Mutating an antibody Fv against citrate lyase acyl carrier protein

The target is the citrate lyase acyl carrier protein from Clostridia.

Target sequence: MISSKAGTEEKNDCIIEMEPLNKGEGIKIEIESPIRKQFGRHIRNTVMEVLKERGIEDVKVRVIDKKALEFTIRARMETAIERSGGEKSETSANTFVCAGK

Starting heavy chain (HC) and light chain (LC), each numbered sequentially: VH: DVQLQESGPSLVKPSQTLSLTCSVTGDSVDDDDWSWIRKFPGNRLEYMGYVFDEEDIHYNPSLKSRISITRDTSKNQYYLDLNSVTTEDTATYYCANDLEYYWGQGTLVTVSA VL: DIVLTQSPATLSVTPGNSVSLSCRASQSIFNELHWYQQKSHESPRLLIKFASSLFSGIPSRFSGSGSGTDFTLSINSVETEDFGMYFCQQAFDLPYTFGGGTKLEIK

Predicted starting complex, target first:
């Protein structure tokens, strides 16, 4: 697993930065958002859910948020994970590929 | 760079309302959370609350609805009102932005008869 | 409210020596702990965010460590401008809370 980045600083987007950690260091999440006080726990929970779904245990994730929707955060997380290991999603019909905007 | 500056009276009588203004430059009040924090004599810090907009405001329960935080985006300012003050409200009052990265210089308010 | 307990209350040090300051939380706050310096008659200055991330413009002699409930601020080779108060603050749950502070003073 290597360091990776996904997303942009544009309005309603976010940047996800992932950095692998040594085995046993666990998950470290840093959330920088103008709405952190209101939604910081929700953002953290979203990041944690994606990491658990992908079986990632030792990583630092930095979220630089510009008021992204939860769906956007999830999409940027999935992209950063793919870039970190070169992994391609080959999973079932439940894989969502954003075709739009 | 963001700059914050507190202004208001330095002396308030018990039972009155303490009213302070935070003037913000280098960023828009629209785009962030804006907080009030106070430091009591003896170096105890208390987070008072924040405002994001009219529907997204939080107040420390210890202030028991005596507190109101509001903003005026046309003036790029936000405000603290603390009702029914006592001498225990004597403190240095700071305004600060998201994650409290930038703080104002602080203004000492003394509550005294 | 989450209680942060800082120790020691006062720490006397000769410039050039290294020190460590402790902050303990009453419950796990993960890495949602920030360190501030405050000198007399100045506003607080952010040093370390998220327990271990150095804030922009802060000298590298400052470092932070810990997660969960136990956190440490370290100053390698203390300089004369480092004397003052140091506070930890949790940003995990509202209301945010601060530690009681550690005074760093010249020995």
């Amino acid at each position: 697993m290597i360091s990776s980045k996904a997303g942009t600083e544009e309005k309603n987007d976010c940047i996800i930065e992932m950095e692998p950690l040594n085995k046993g260091e666990g998950i470290k999440i840093e959330i920088e958002s103008p709405i952190r006080k209101q939604f910081g726990r929700h953002i953290r929970n979203t990041v944690m859910e994606v990491l658990k779904e992908r079986g990632i245990e030792d990583v630092k994730v930095r979220v630089i948020d510009k008021k992204a929707l939860e769906f956007t955060i999830r999409a940027r997380m999935e992209t950063a994970i793919e870039r970190s290991g070169g992994e391609k999603s080959e999973t079932s019909a439940n894989t969502f590929v954003c075709a739009g905007k | 760079d963001v700059q914050l500056q507190e202004s208001g009276p330095s002396l308030v009588k018990p039972s009155q309302t303490l009213s302070l203004t935070c003037s913000v430059t280098g960023d828009s009040v629209d785009d962030d959370d804006w907080s009030w924090i106070r430091k009591f004599p003896g170096n105890r810090l208390e987070y008072m609350g924040y405002v994001f907009d009219e529907e997204d405001i939080h107040y420390n329960p210890s202030l028991k609805s005596r507190i109101s935080i509001t903003r005026d985006t046309s003036k790029n300012q936000y405000y603290l009102d603390l009702n029914s003050v006592t001498t225990e409200d004597t403190a240095t009052y700071y305004c600060a932005n998201d994650l409290e990265y930038y703080w104002g210089q602080g203004t000492l308010v003394t509550v005294s008869a | 409210d989450i209680v942060l307990t800082q120790s020691p209350a006062t720490l006397s040090v000769t410039p050039g020596n290294s020190v460590s300051l402790s902050c303990r939380a009453s419950q796990s706050i993960f890495n949602e702990l920030h360190w501030y310096q405050q000198k007399s008659h100045e506003s607080p200055r952010l040093l370390i965010k998220f327990a271990s991330s150095l804030f922009s413009g802060i000298p590298s002699r400052f470092s932070g460590s810990g997660s969960g409930t136990d956190f440490t601020l370290s100053i390698n080779s203390v300089e004369t401008e480092d004397f003052g108060m140091y506070f930890c603050q949790q940003a995990f749950d509202l209301p945010y809370t601060f530690g009681g502070g550690t005074k760093l003073e010249i020995k």

All structures and outcomes here are computed predictions, not laboratory measurements.

The first mutant carries HC N97Q in CDR-H3, where the asparagine makes no lasting contact with the target. In terms of predicted binding, this mutation makes the antibody far inferior to the starting design, which remains the reference, meaning the best design so far. The mutant cannot be placed reliably on the target, so contacts offer no explanation. Perhaps the longer side chain disturbs the shape of the loop.

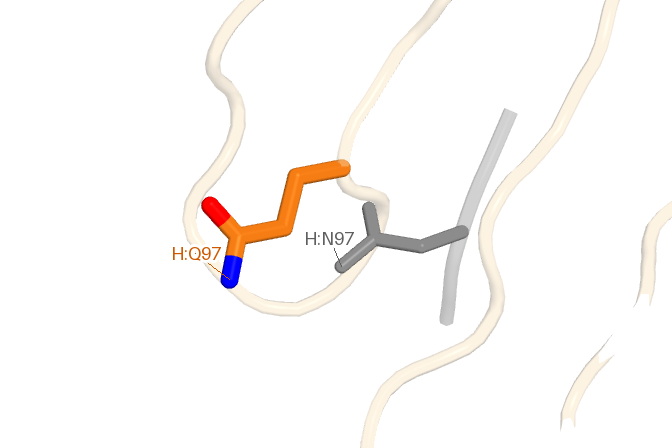
HC N97Q, with no target residue near enough to draw; close-ups show the old side chain in gray, the new one in orange and target residues in blue. These views use one predicted model apiece and draw its polar contacts as dashes; the text counts only contacts that most of the models share.

HC F52Y adds a hydroxyl to a CDR-H2 ring that rests against target I35 and K67. The predicted effect is a tighter hold on the target, and this mutant becomes the reference. The tyrosine now lies against target P34. It may suit this spot because it keeps an aromatic face for nonpolar neighbors while offering a polar tip to the surroundings.

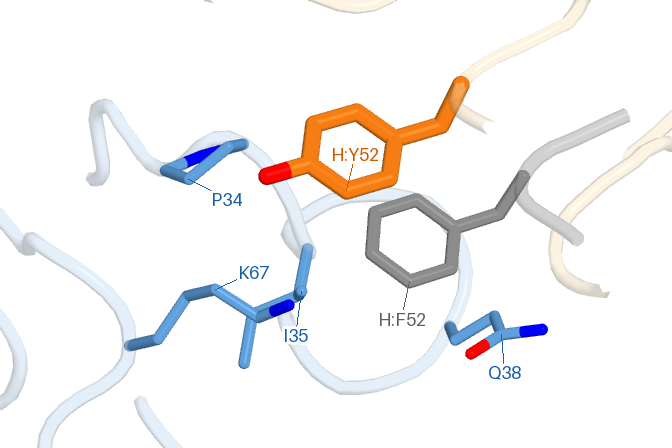
HC F52Y beside target P34, I35, Q38 and K67.

HC D33F replaces a CDR-H1 aspartate that forms a salt bridge with target K37. When placed in the reference, it shifts predicted binding very unfavorably and is discarded. No dependable bound arrangement emerges. The likely reason is that phenylalanine takes away a countercharge for the lysine, and its bulk may add to the problem.

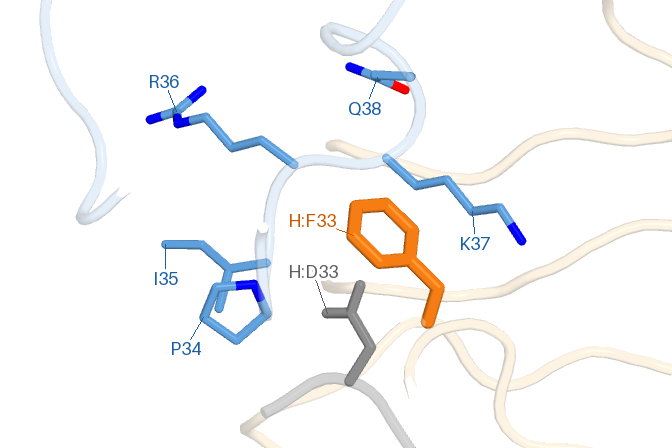
HC D33F with target P34, I35, R36, K37 and Q38.

LC Y96I changes a CDR-L3 tyrosine that hydrogen bonds to target R36 and leans on target K37. The antibody bearing it is expected to stick about as well as the reference, so tyrosine stays. Isoleucine still touches K37, but R36 loses its hydrogen bonds to this position and to the LC A91 backbone. New contacts may compensate: HC D53 pairs with target K67, and HC Y101 meets target E32 with packing and a hydrogen bond.

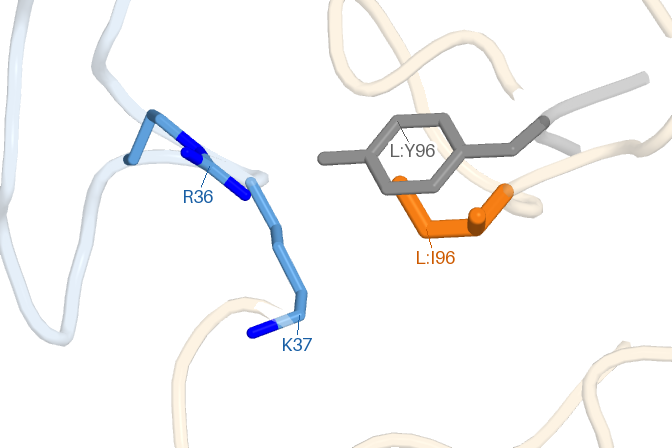
LC Y96I beside target R36 and K37.

The next mutant combines HC L99E and HC E100D in CDR-H3. The leucine sits against target E32 and R36, while HC E100 forms a salt bridge with target K37. For binding, the pair is predicted to make the antibody far inferior to the reference, and it is set aside. The modelled complex is too uncertain to read, and this mutant alone cannot tell us whether the added charge, the shortened side chain or their combination is responsible.

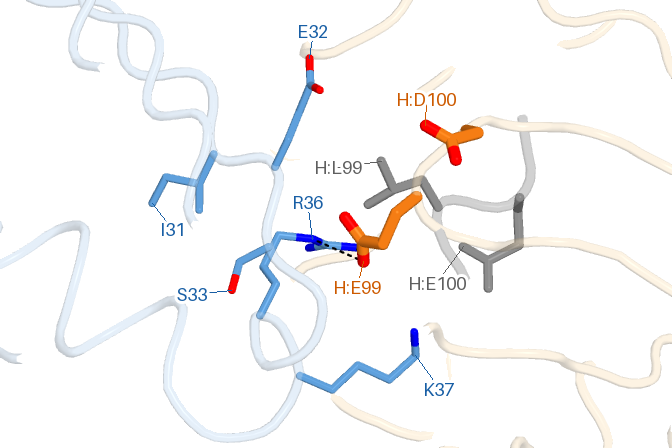
HC L99E and HC E100D with target I31, E32, S33, R36 and K37.

HC L99E now comes alone, replacing the same leucine next to target E32 and R36. The computed hold is tighter, and the mutation joins the reference. The glutamate only grazes target E32, S33 and P34, so its own contacts explain little. Elsewhere, HC Y101 gains packing and a hydrogen bond with target E32, while the LC A91 backbone lets go of target R36. Extra negative charge may suit the basic residues nearby. The comparison also implicates HC E100D in the previous loss, at least alongside HC E99.

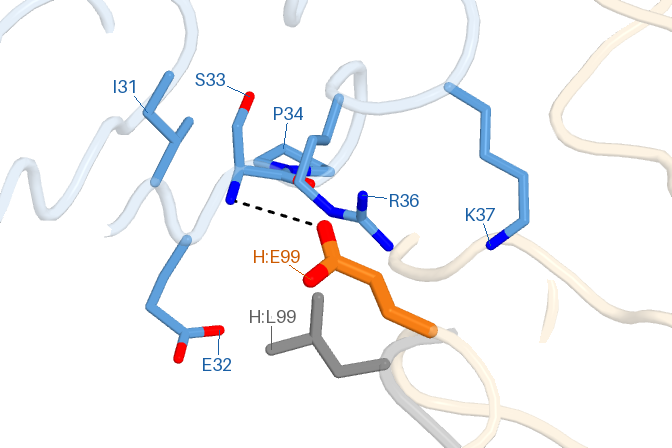
HC L99E with target I31, E32, S33, P34, R36 and K37.

LC E32D shortens a CDR-L1 glutamate that lies along target R44 and forms a salt bridge with it. Introduced into the reference, it leaves predicted binding roughly where it was and is not carried forward. Aspartate keeps the salt bridge without the packing, which suggests that charge matters more here than length.

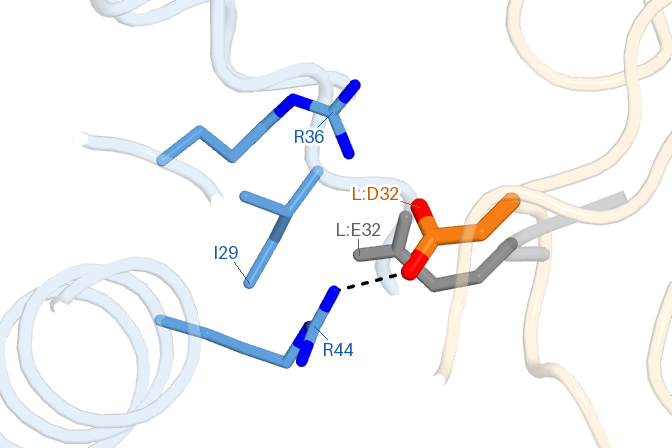
LC E32D beside target I29, R36 and R44.

LC L94I alters a CDR-L3 leucine that only brushes target K37. The antibody with this mutation is predicted to stick better than the reference and takes its place. Isoleucine, which branches closer to the backbone, settles against K37 and may fit the hydrocarbon stem of the lysine better. Heavy chain shifts could also contribute: HC D31 pairs with target K67, and HC D33 and D56 hydrogen bond to target Q38. Some contacts lapse, including HC Y52 against target P34.

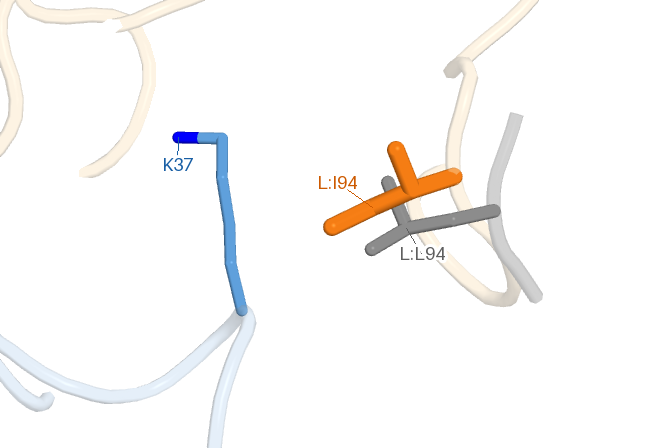
LC L94I beside target K37.

HC D33S puts a small neutral side chain in place of the aspartate that pairs with target K37 and hydrogen bonds to target Q38. In terms of modelled binding, it makes the antibody far inferior to the reference, so aspartate is retained. Serine merely skims target P34 and K37, and HC E99 also loses its salt bridge and packing with K37. Since both a small and a large neutral replacement fare badly, the missing charge is the likeliest common cause.

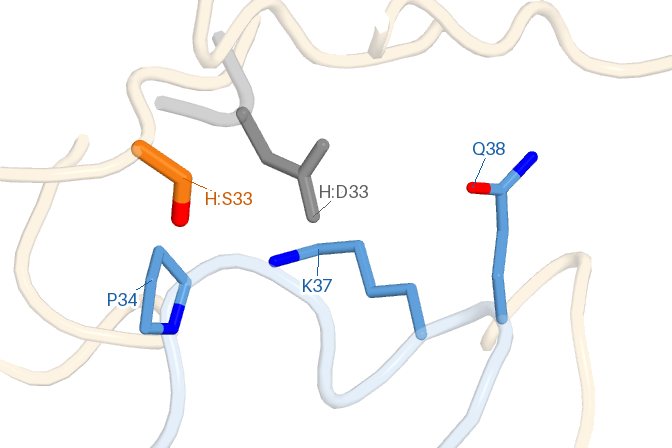
HC D33S with target P34, K37 and Q38.

LC F30D exchanges a CDR-L1 phenylalanine lying against target R44 for an acid. The expected hold on the target is much looser, and the reference stands. The aspartate does form a salt bridge with R44, but contacts elsewhere are lost, including HC D31 with target K67 and HC D33 with target Q38. An exposed ion pair probably cannot replace a broad ring against the arginine, especially as LC E32 already supplies a countercharge.

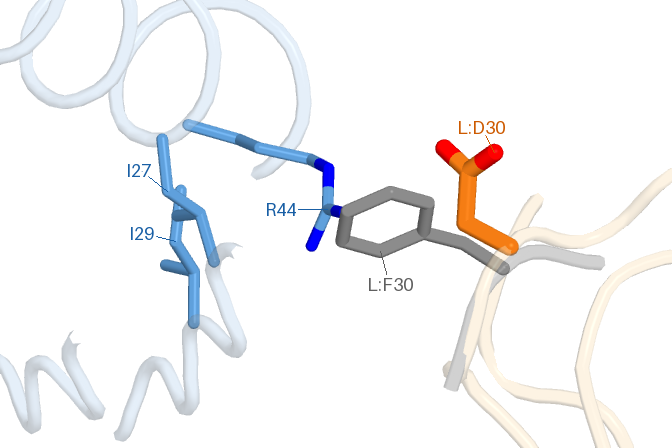
LC F30D beside target I27, I29 and R44.

Another mutant joins HC H58Y in CDR-H2 with LC E32D. The histidine has no persistent target contact, while the glutamate now forms salt bridges with target R36 and R44. Placed together in the reference, they shift predicted binding favorably, and both are carried forward. LC D32 keeps those bridges, and HC Y58 still lacks a stable contact. Framework residue HC Y47 comes against target K37, while HC E99 loses a salt bridge to target R36. The earlier neutral result for LC E32D hints at an indirect effect of HC Y58, but the reference has changed since then, so neither mutation can claim the gain alone.

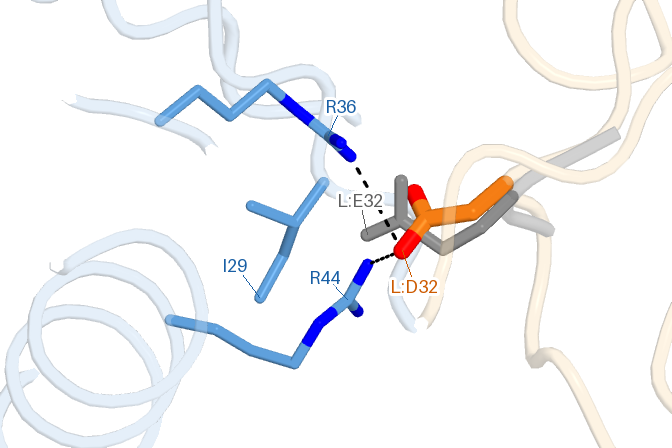
LC E32D with target I29, R36 and R44.

HC Y50W enlarges a CDR-H2 residue that presses on target K37 and hydrogen bonds to target Q38. The antibody carrying it is predicted to stick far worse than the reference and is dropped. Tryptophan still touches K37 but makes no bond to Q38. LC I94 also loses its packing with K37, and LC A91 and Y96 lose their hydrogen bonds to target R36, suggesting that the larger ring nudges the target away from CDR-L3.

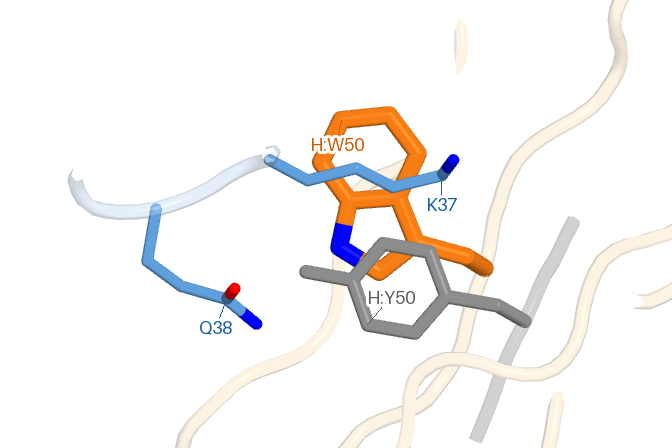
HC Y50W beside target K37 and Q38.

HC E99L restores the original leucine where the glutamate now lies against target R36 and K37 and forms a salt bridge with the latter. As a binder, this mutant is computed to be inferior to the reference, so glutamate stays. Leucine rests on target E32 instead, and the bridge is gone. This agrees with the earlier forward mutation and suggests that an acid suits this basic patch better than a hydrophobic side chain does.

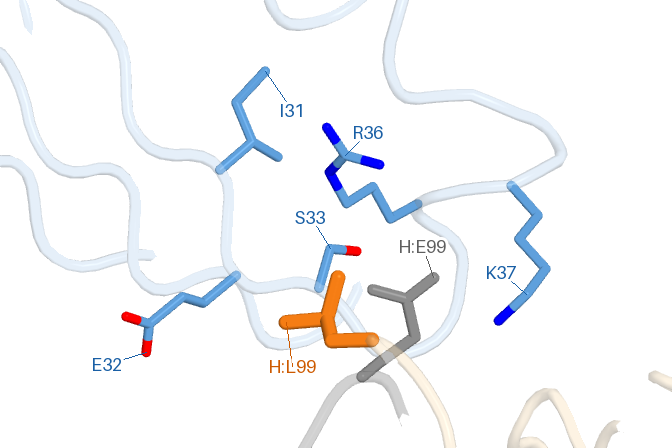
HC E99L with target I31, E32, S33, R36 and K37.

HC D33S and LC F30D are next made together, replacing the aspartate that engages target K37 and Q38 and the ring that covers target R44. Their predicted effect is a far looser hold, and neither is kept. Serine sits against target P34, and the new aspartate pairs with R44. HC D53 and D56 gain salt bridges to target K67, while HC D56 leaves target Q38. Each mutation is costly alone, and the new ion pairs apparently cannot make up for what is removed.

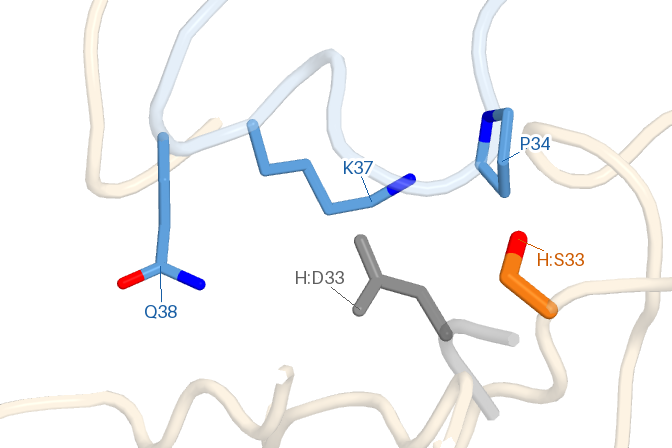
HC D33S beside target P34, K37 and Q38.

HC Y50N substitutes a small amide for the tyrosine that contacts target K37 and hydrogen bonds to target Q38. Set into the reference, it shifts modelled binding sharply for the worse and is rejected. Asparagine still reaches K37, but Q38 loses its hydrogen bonds to this position and to HC D33, and HC Y52 moves from target I35 and K67 to P34. Together with the tryptophan result, this suggests that the size of tyrosine and the reach of its hydroxyl both matter.

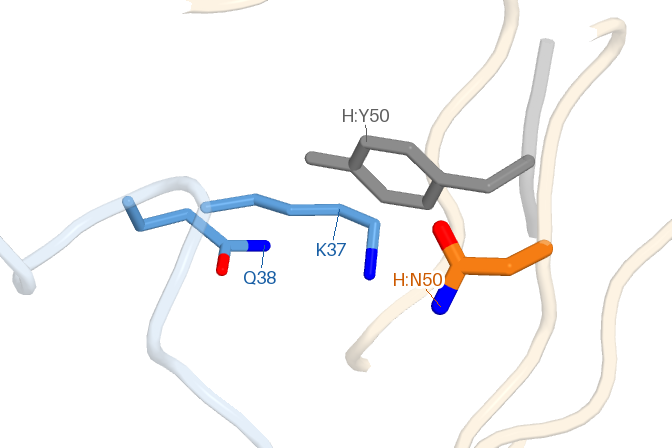
HC Y50N with target K37 and Q38.

The best design overall carries HC F52Y, HC H58Y, HC L99E, LC E32D and LC L94I. Its interface is modelled with confidence, and it is predicted to bind far better than the starting antibody.

Final sequences: VH: DVQLQESGPSLVKPSQTLSLTCSVTGDSVDDDDWSWIRKFPGNRLEYMGYVYDEEDIYYNPSLKSRISITRDTSKNQYYLDLNSVTTEDTATYYCANDEEYYWGQGTLVTVSA VL: DIVLTQSPATLSVTPGNSVSLSCRASQSIFNDLHWYQQKSHESPRLLIKFASSLFSGIPSRFSGSGSGTDFTLSINSVETEDFGMYFCQQAFDIPYTFGGGTKLEIK

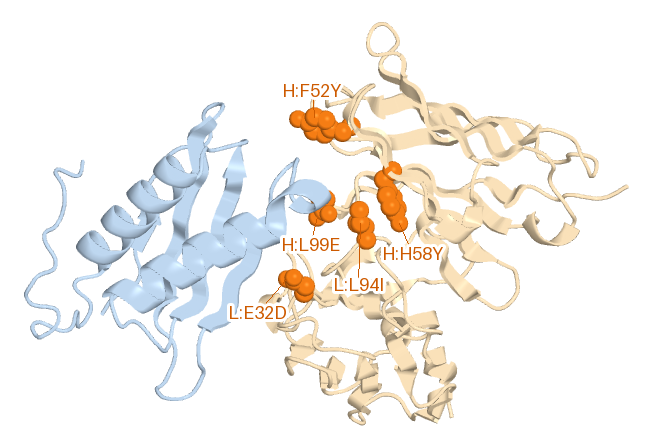
The whole final complex, with the target in pale blue, the antibody in pale orange and side chains that differ from the start as orange spheres.

The predictions favor a binder that meets this target's basic helical residues with acids, backed by well-fitted packing. Target K37 is central, taking salt bridges from HC D33, D98 and E99 while HC Y47, HC Y50, LC I94 and LC Y96 surround it. Neighboring target Q38 takes hydrogen bonds from HC D33, Y50 and D56. Among the residues tried, the preferences are aspartate at HC 33, tyrosine at HC 50, glutamate at HC 99 and isoleucine at LC 94, along with tyrosine at HC 52, which meets target I35 and K67. LC 96 tolerates isoleucine.

On the light chain side, the models favor an aromatic ring at LC 30 against target R44 and an acid of either length at LC 32 for target R36 and R44. LC D93 pairs with target R41, and LC N31, K49, F50 and S53 line the target strand from I29 to E32, though these positions are untested. HC Y58 is supported only in combination with LC D32.

The predictions argue against removing the charge at HC 33, swapping HC Y50 for a larger ring or a small amide, lengthening HC N97, or shortening HC E100 beside HC E99. They also warn against trading the LC F30 ring for an acid: even on a basic surface, a new salt bridge can be worth less than the packing it replaces.